# Shaping a minibinder for a putative 3-methyladenine DNA glycosylase

The target is a bacterial protein, or possibly one domain of it, annotated as a putative 3-methyladenine DNA glycosylase.

Target sequence: MQTARLTRDFFDRDTVVVARDLLGRILVRRFPDGTVARLRIVETEAYTPDGDTANHASRGPTPRTAPMFGPPGHAYVYMIYGKYHCFNIVTEGVGQGAAVLIRAAEPLEGVEILERHRPVRRRYDLTNGPGKLCIALNIDRSFTGHDCITSRHLWFEEGAPIPDDHVARTPRIGIDYAAEHDRLALKRMFIKSNPWVSK

Starting minibinder, 82 residues: MMSKKEQIKKLAKEAMKLAKKLEKKHAKKKDKKKFKKIAAYFFFNAAWFLENLKYIKEEENKESAIKYLKENLKELEKLLKK

The predicted pose of the binder on its target:
């Protein structure tokens, strides 16, 4: 069943609001062979423009971070530790340098395709982390600049909103380099008790 | 006949050229700081594609990069007219 795509206005909002509102929405990937995977987003992190020391773009555009300063609704994908990609969606207006990291998602359609890309013993290990998600979806840095509003290959669709009492908010993961205030900021959101949330 | 990778390279280099031109156009004007920031965004954003060109292998991503850079060039041309 196909649902409506999220619009650019959805992403052209406060980054924390977008990170929260992406929970329950559907990430869609169409592969070159025409097959499609659909996944429910269950865990996100907000990287905000206002002096957020966890956000690598906080000091302005650099050769590595410039794509974060583009129009909302575009993909920004970077590699960490030399091998893991992180899929981010740009938020807020041009020049802000803000994005939401998609950390984990629940496969709804196309599970066999994902398993081919990422063989696992436990099904939940397929997409319960940002690097795992990118491997399963065959997303790498070359997706940077993809307009997820108009793309035929990577986009977002509506899904049932998640009630506030089902949402957990915690500090973000893997930001030990950031100032204490930012390390403690509750900018990681996930669906409570969902087994697809990262460990 | 220009490959999509050569198209990306050409578009990115043109965007970097126009971004420098935009900064220079405003260098002695009251809005210098504003346009220095705008030019930096366009310049580094285009440079990103040159630095990562070897990783853009799939046709879907080449097509996306071309579209994105054309949109950036269109906006740069618009800004240079003002």

The site includes a proline-rich stretch of the target from Pro61 to Pro71 and a more polar stretch from Arg141 to His153. The binder faces it with its second and third helices. All structures and binding changes here come from computation, not from experiment.

Each design is made from, and compared with, the best so far, called the working design. Substitutions are always in the binder.

## 1. Positions 61 and 68

What happens when p.Asn61Tyr and p.Tyr68Trp enlarge two side chains on the third helix?

Prediction: Binding is much weaker. In the starting design, binder Asn61 hydrogen-bonds to target Ser142 and rests against Phe143, while binder Tyr68 lies on target His74 and Gly145. The variant has no reliable docked arrangement. Crowding is plausible, but neither substitution can be singled out.

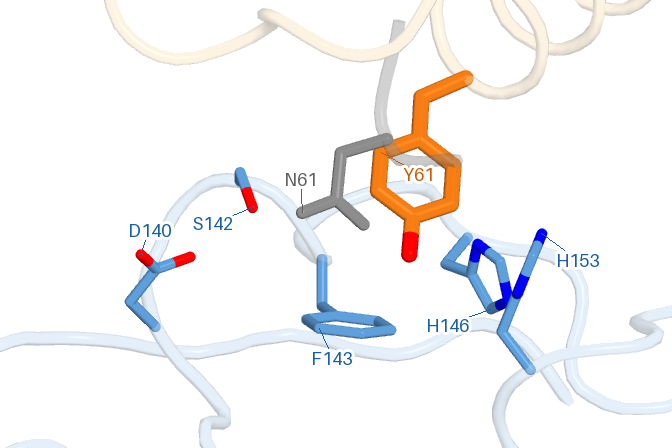
The p.Asn61Tyr substitution near target Ser142, Phe143 and His146, with the old side chain gray, the new one orange and target residues blue. These views use one predicted model apiece and draw its polar contacts as dashes; the text goes by what most predictions agree on, which may be fewer bonds.

## 2. Positions 49 and 61

How does p.Phe49Lys fare together with p.Asn61His?

Prediction: The pair greatly impairs binding, leaving no dependable model of the complex. Binder Phe49, on the second helix, only grazes target Thr144. Lysine puts a charge in place of its hydrophobic ring, while histidine changes the size and hydrogen-bonding geometry at position 61. Either could be responsible.

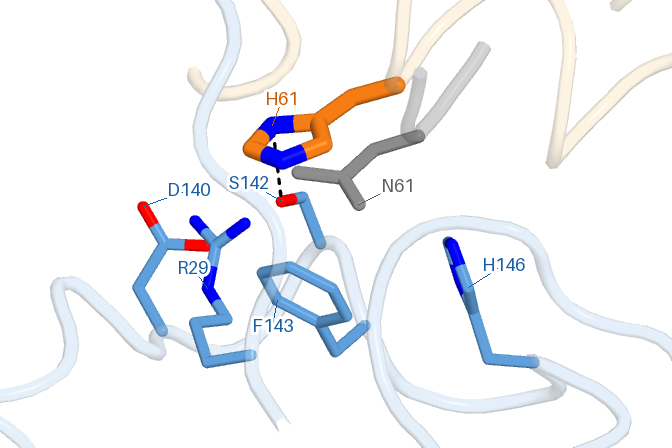
The p.Asn61His substitution beside target Ser142, Phe143 and His146.

## 3. Positions 49, 60 and 64

What follows from combining p.Phe49Trp, p.Glu60Gln and p.Ser64Asn?

Prediction: This design binds far worse and cannot be placed with confidence. On the third helix, binder Glu60 normally forms a salt bridge with target Arg29 and a hydrogen bond with His153, and binder Ser64 hydrogen-bonds to target His146. Glutamine removes the charge that bridge needs, although the added bulk at 49 and 64 may also matter.

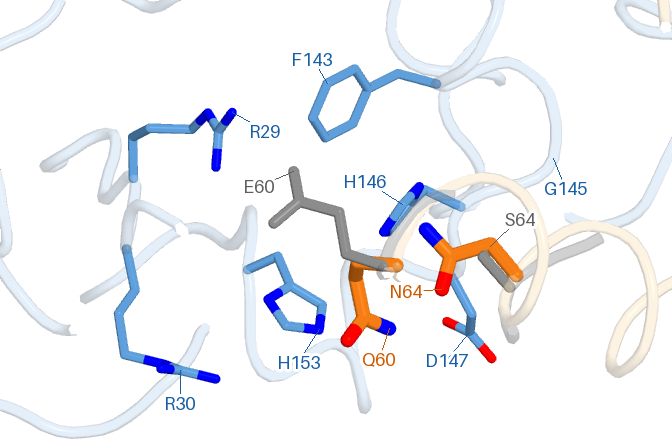
The p.Glu60Gln and p.Ser64Asn substitutions near target Arg29, His146 and His153, with the variant superimposed on the earlier design's pose.

## 4. Positions 55 and 64

What do the rings of p.Tyr55Trp and p.Ser64His bring?

Prediction: Binding is again much weaker, with no trustworthy pose. Binder Tyr55, late in the second helix, ordinarily leans on target Arg141. Histidine may be too large for serine's place against target His146, but its effect cannot be separated from the tryptophan's.

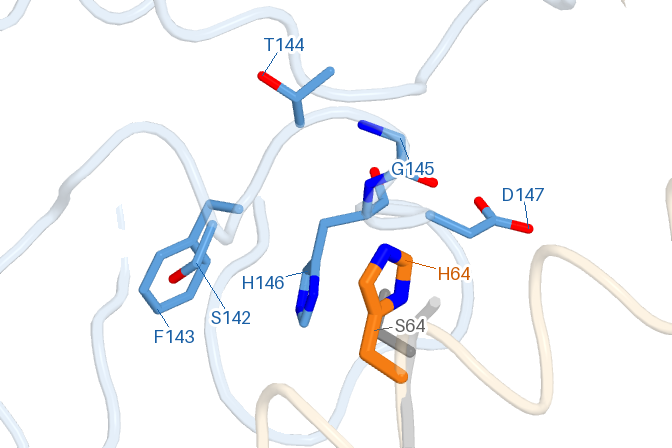
The p.Ser64His substitution beside target Gly145, His146 and Asp147.

## 5. Position 44

What does p.Phe44Ala do by trimming a ring to a methyl group?

Prediction: Binding is essentially unchanged. Alanine still touches target Thr62 and Pro63 from the second helix, and binder Ala47 and Trp48 now reach Pro63 too, perhaps compensating for the ring. The working design keeps Phe44.

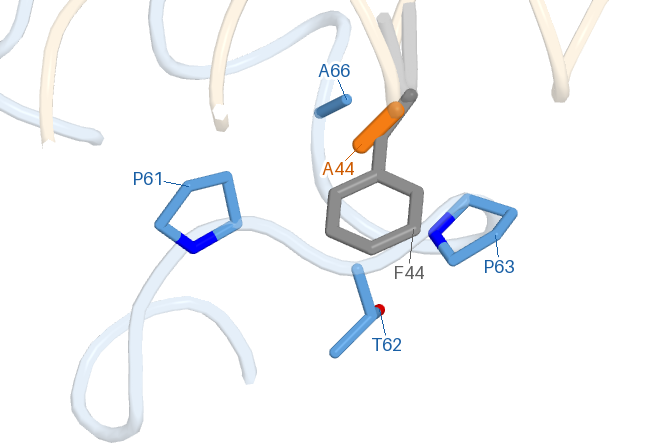
The p.Phe44Ala substitution next to target Thr62 and Pro63.

## 6. Position 49

How does the flexible, hydrophobic side chain of p.Phe49Met perform?

Prediction: It impairs binding. Methionine brushes target Thr144 and Gly145, and other contacts shift: binder Glu58 gains a salt bridge to target Arg29, while binder Asn61 stops packing against target Ser142. These mixed changes do not clearly explain the result. Phe49 stays.

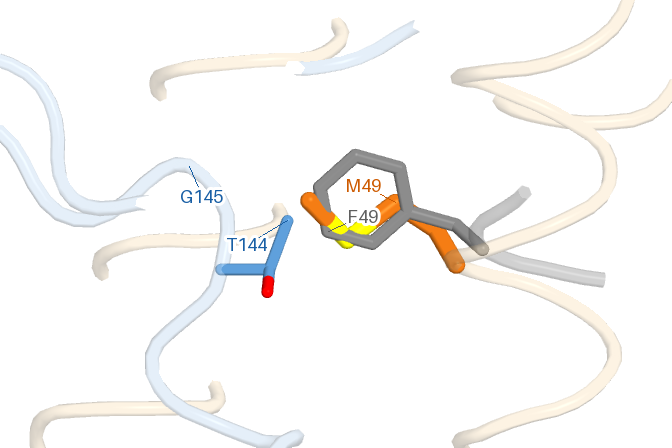
The p.Phe49Met substitution near target Thr144 and Gly145.

## 7. Positions 58 and 64

What comes of pairing p.Glu58Tyr with p.Ser64Ala?

Prediction: The design binds far worse, and its placement is uncertain. Binder Glu58, in the loop between the second and third helices, has only glancing contact with target Pro32. Tyrosine replaces its charge with a ring, and alanine removes the hydroxyl facing target His146. This design alone cannot apportion the loss.

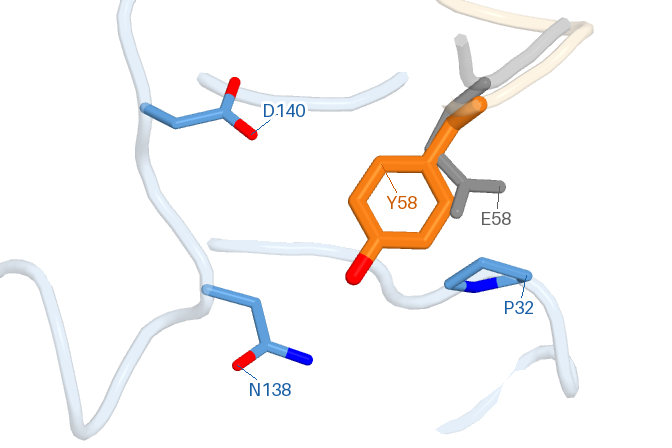
The p.Glu58Tyr substitution near target Pro32, Asn138 and Asp140.

## 8. Position 64

What is the effect of p.Ser64Asp alone?

Prediction: Binding is much weaker, and no convincing complex emerges. This time one substitution suffices. Aspartate is larger than the serine that fits against target His146, and it brings a negative charge near target Asp147, so crowding and repulsion are both reasonable inferences.

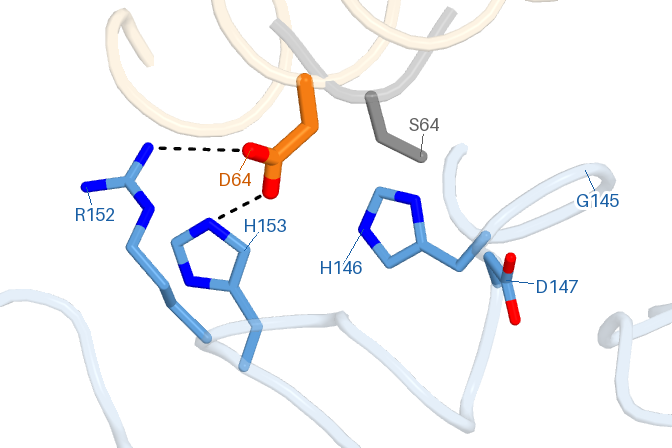
The p.Ser64Asp substitution among target His146, Asp147 and His153.

## 9. Position 45

How does shortening a polar side chain with p.Asn45Ser play out?

Prediction: It improves binding, and this becomes the working design. From the second helix, asparagine skims target Ala66 and Pro67, whereas serine skims only Ala66. Those faint contacts do not explain the gain, though a smaller residue might let the helix settle more comfortably.

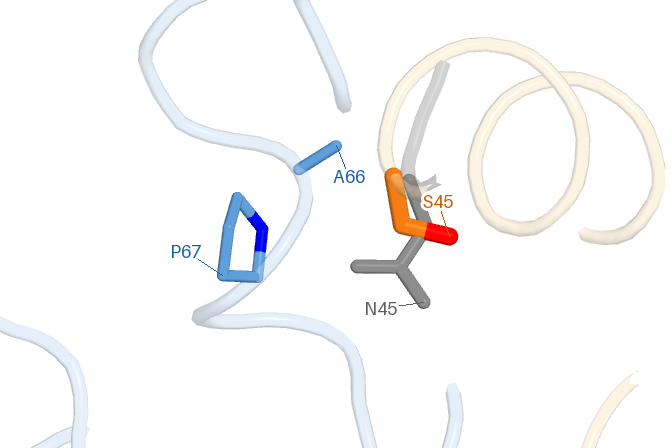
The p.Asn45Ser substitution beside target Ala66 and Pro67.

## 10. Positions 37 and 52

What happens with p.Lys37Arg and p.Asn52Glu, both on the second helix?

Prediction: Binding is weaker. Binder Lys37 lies against target Pro61 and Phe69 and hydrogen-bonds to the Gly95 backbone. Arginine gives up Phe69 but adds a salt bridge to Asp50 and a bond to the Gln96 backbone. At 52, a hydrogen bond to target Arg141 becomes a salt bridge, while binder Ile56 loses touch with target Ser142. New charge pairs do not guarantee a gain, and neither substitution is kept.

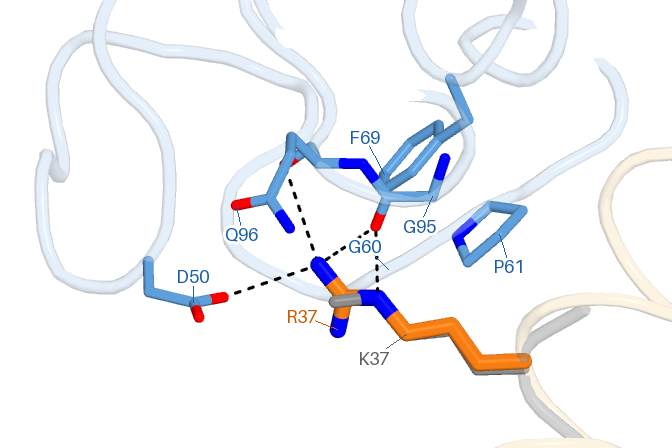
The p.Lys37Arg substitution near target Asp50, Pro61, Gly95 and Gln96.

## 11. Positions 37 and 55

Where do p.Lys37Met and p.Tyr55Arg lead?

Prediction: This design binds worse and is set aside. Methionine nestles against target Gly60, Pro61 and Phe69 but cannot donate lysine's hydrogen bond to Gly95. Binder Arg55 puts a positive charge beside target Arg141. Hydrogen bonds from binder Asn52 to target Arg141 and binder Asn61 to target His146 also disappear. Both substitutions could contribute.

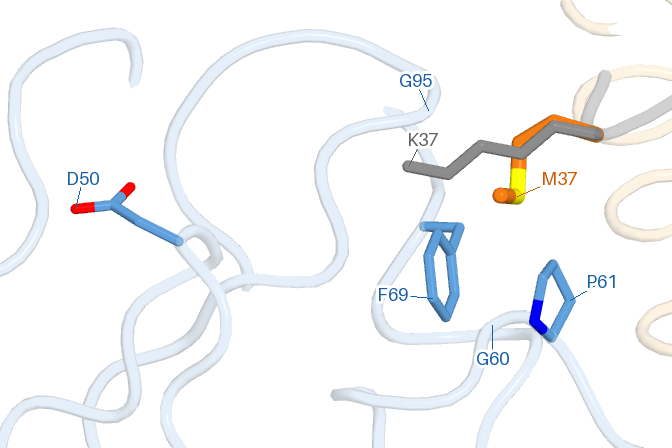
The p.Lys37Met substitution beside target Pro61, Phe69 and Gly95.

## 12. Positions 37, 38 and 64

How do p.Lys37Arg, p.Ile38Leu and p.Ser64Ala work together?

Prediction: Binding is stronger, and all three enter the working design. Binder Arg37 trades lysine's packing on target Pro61 and Phe69 for the Asp50 salt bridge, and bonds to the Gly95 and Gln96 backbone. Binder Leu38 lightly touches target Val94, where isoleucine has no lasting contact. Binder Ala64 rests on target His146 as serine does.

No single substitution earns the credit. Still, Arg37 and Ala64 are tolerated here, which casts some suspicion on their earlier partners, Glu52 and Tyr58.

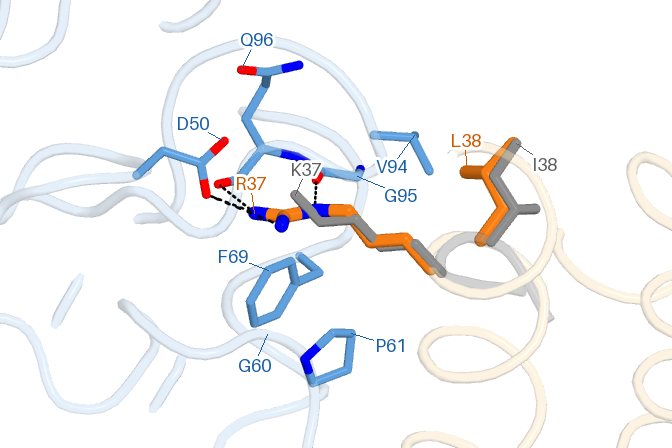
The p.Lys37Arg and p.Ile38Leu substitutions near target Asp50, Val94, Gly95 and Gln96.

## 13. Positions 13 and 47

What results from p.Lys13Tyr with p.Ala47Ile?

Prediction: The pair improves binding and is carried forward. Position 13, on the first helix, has no sustained target contact before or after. Isoleucine at 47 reaches from the second helix to target Pro63, whose nonpolar ring suits a hydrocarbon side chain. That is the likelier explanation, though an indirect effect of Tyr13 remains possible.

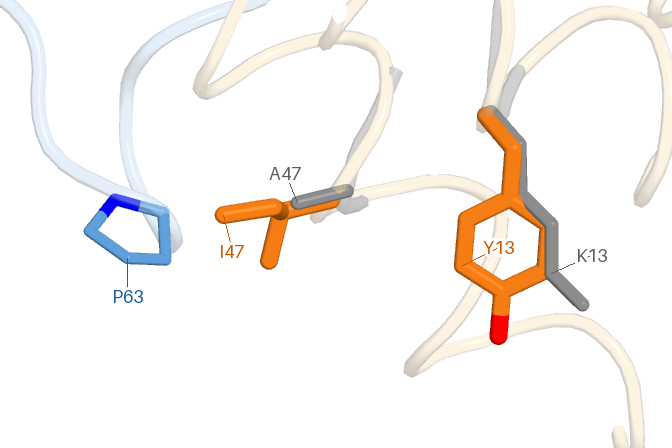
The p.Ala47Ile and p.Lys13Tyr substitutions, shown with target Pro63.

## 14. Position 44

What does the hydroxyl of p.Phe44Tyr contribute?

Prediction: Binding stays about level. Either ring covers target Pro61, Thr62 and Pro63, and the hydroxyl finds no hydrogen-bond partner on the target. Together with the alanine result, this suggests a permissive position. Phe44 remains.

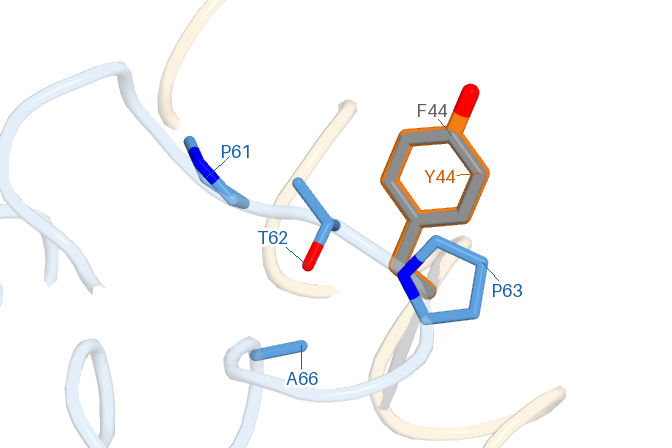
The p.Phe44Tyr substitution against target Pro61, Thr62 and Pro63.

## 15. Position 61

How does p.Asn61Leu, similar in size but nonpolar, compare?

Prediction: It binds worse. Leucine keeps contact with target Ser142 and Phe143 but loses asparagine's hydrogen bonds to Ser142 and His146. Binder Ala64 also slips off target His146. Filling the space appears insufficient, so Asn61 is retained.

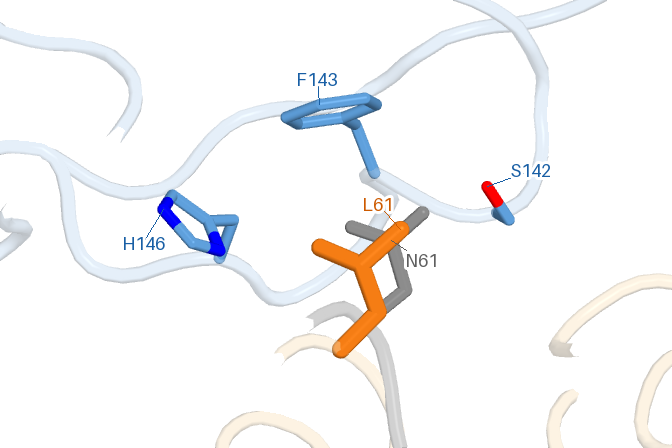
The p.Asn61Leu substitution beside target Ser142, Phe143 and His146.

## 16. Position 55

What changes when p.Tyr55Ile swaps a ring for a branched chain?

Prediction: Binding is much the same. Isoleucine leans on target Arg141 as tyrosine does, suggesting that this contact does not require an aromatic ring. The working design keeps Tyr55.

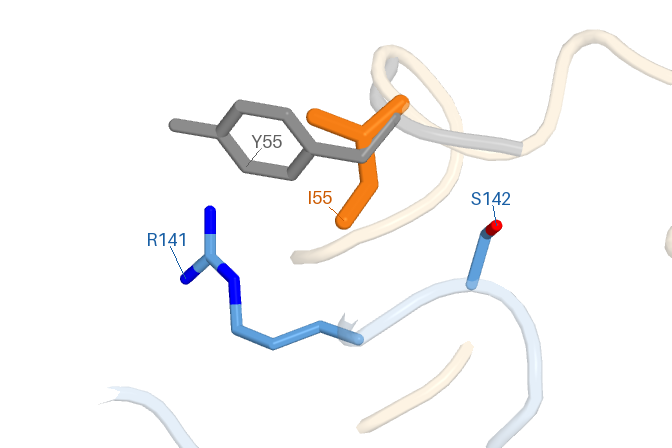
The p.Tyr55Ile substitution next to target Arg141 and Ser142.

## 17. Positions 51 and 61

What do the charge changes p.Glu51Lys and p.Asn61Asp produce?

Prediction: They impair binding and are not adopted. On the second helix, Lys51 loses glutamate's faint contact with target Pro63. Binder Asp61 preserves the hydrogen bonds to target Ser142 and His146 but no longer packs on Phe143, and binder Leu38 leaves target Val94. A neutral amide may suit position 61 better, though Lys51 could also be responsible.

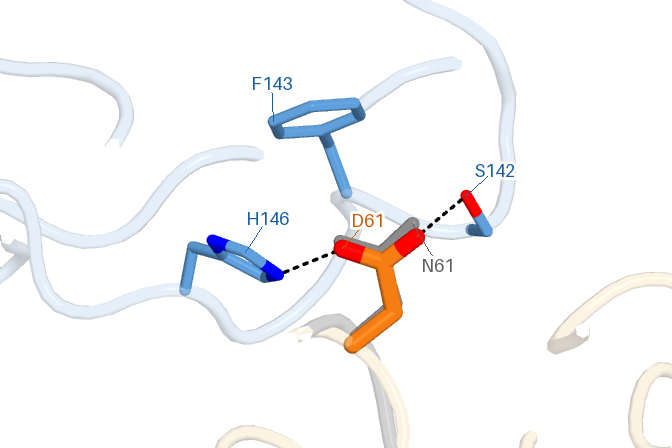
The p.Asn61Asp substitution near target Ser142, Phe143 and His146.

## The resulting binder

The best overall is design 13, carrying p.Lys13Tyr, p.Lys37Arg, p.Ile38Leu, p.Asn45Ser, p.Ala47Ile and p.Ser64Ala. It is predicted to bind far better than the starting design, with a confidently modelled interface.

Final sequence: MMSKKEQIKKLAYEAMKLAKKLEKKHAKKKDKKKFKRLAAYFFFSAIWFLENLKYIKEEENKEAAIKYLKENLKELEKLLKK

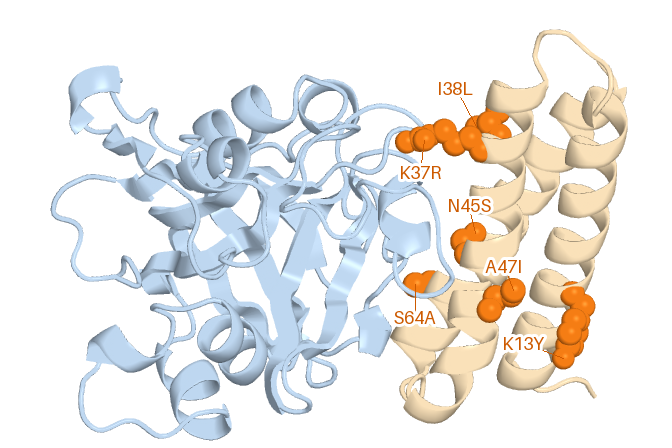
The whole final complex, with the target pale blue, the binder pale orange and side chains that differ from the start as orange spheres.

## What does this target want?

Along the binder's second helix, the predictions favor nonpolar cover for the target's proline-rich stretch: Ile47 on Pro63, Trp48 across Pro67 and Arg141, and Tyr41 on Phe69, although the last two are never varied. Serine is preferred to asparagine at 45, and phenylalanine to methionine at 49. Binder Arg37, paired with target Asp50, and binder Leu38, beside target Val94, are favored as part of a combination. Position 44 accepts alanine or an aromatic ring, and 55 accepts tyrosine or isoleucine.

Along the third helix, the predictions favor a precise fit: Asn61 hydrogen-bonding to target Ser142 and His146, and a small, uncharged residue at 64. Binder Glu60 against target Arg29, Asn52 against target Arg141 and Tyr68 against target His74 seem worth preserving, though each is only replaced alongside other substitutions.

The clearest changes to avoid are aspartate at 64 and leucine at 61. Combined designs also argue, less directly, against rings at either position and a positive charge at 55.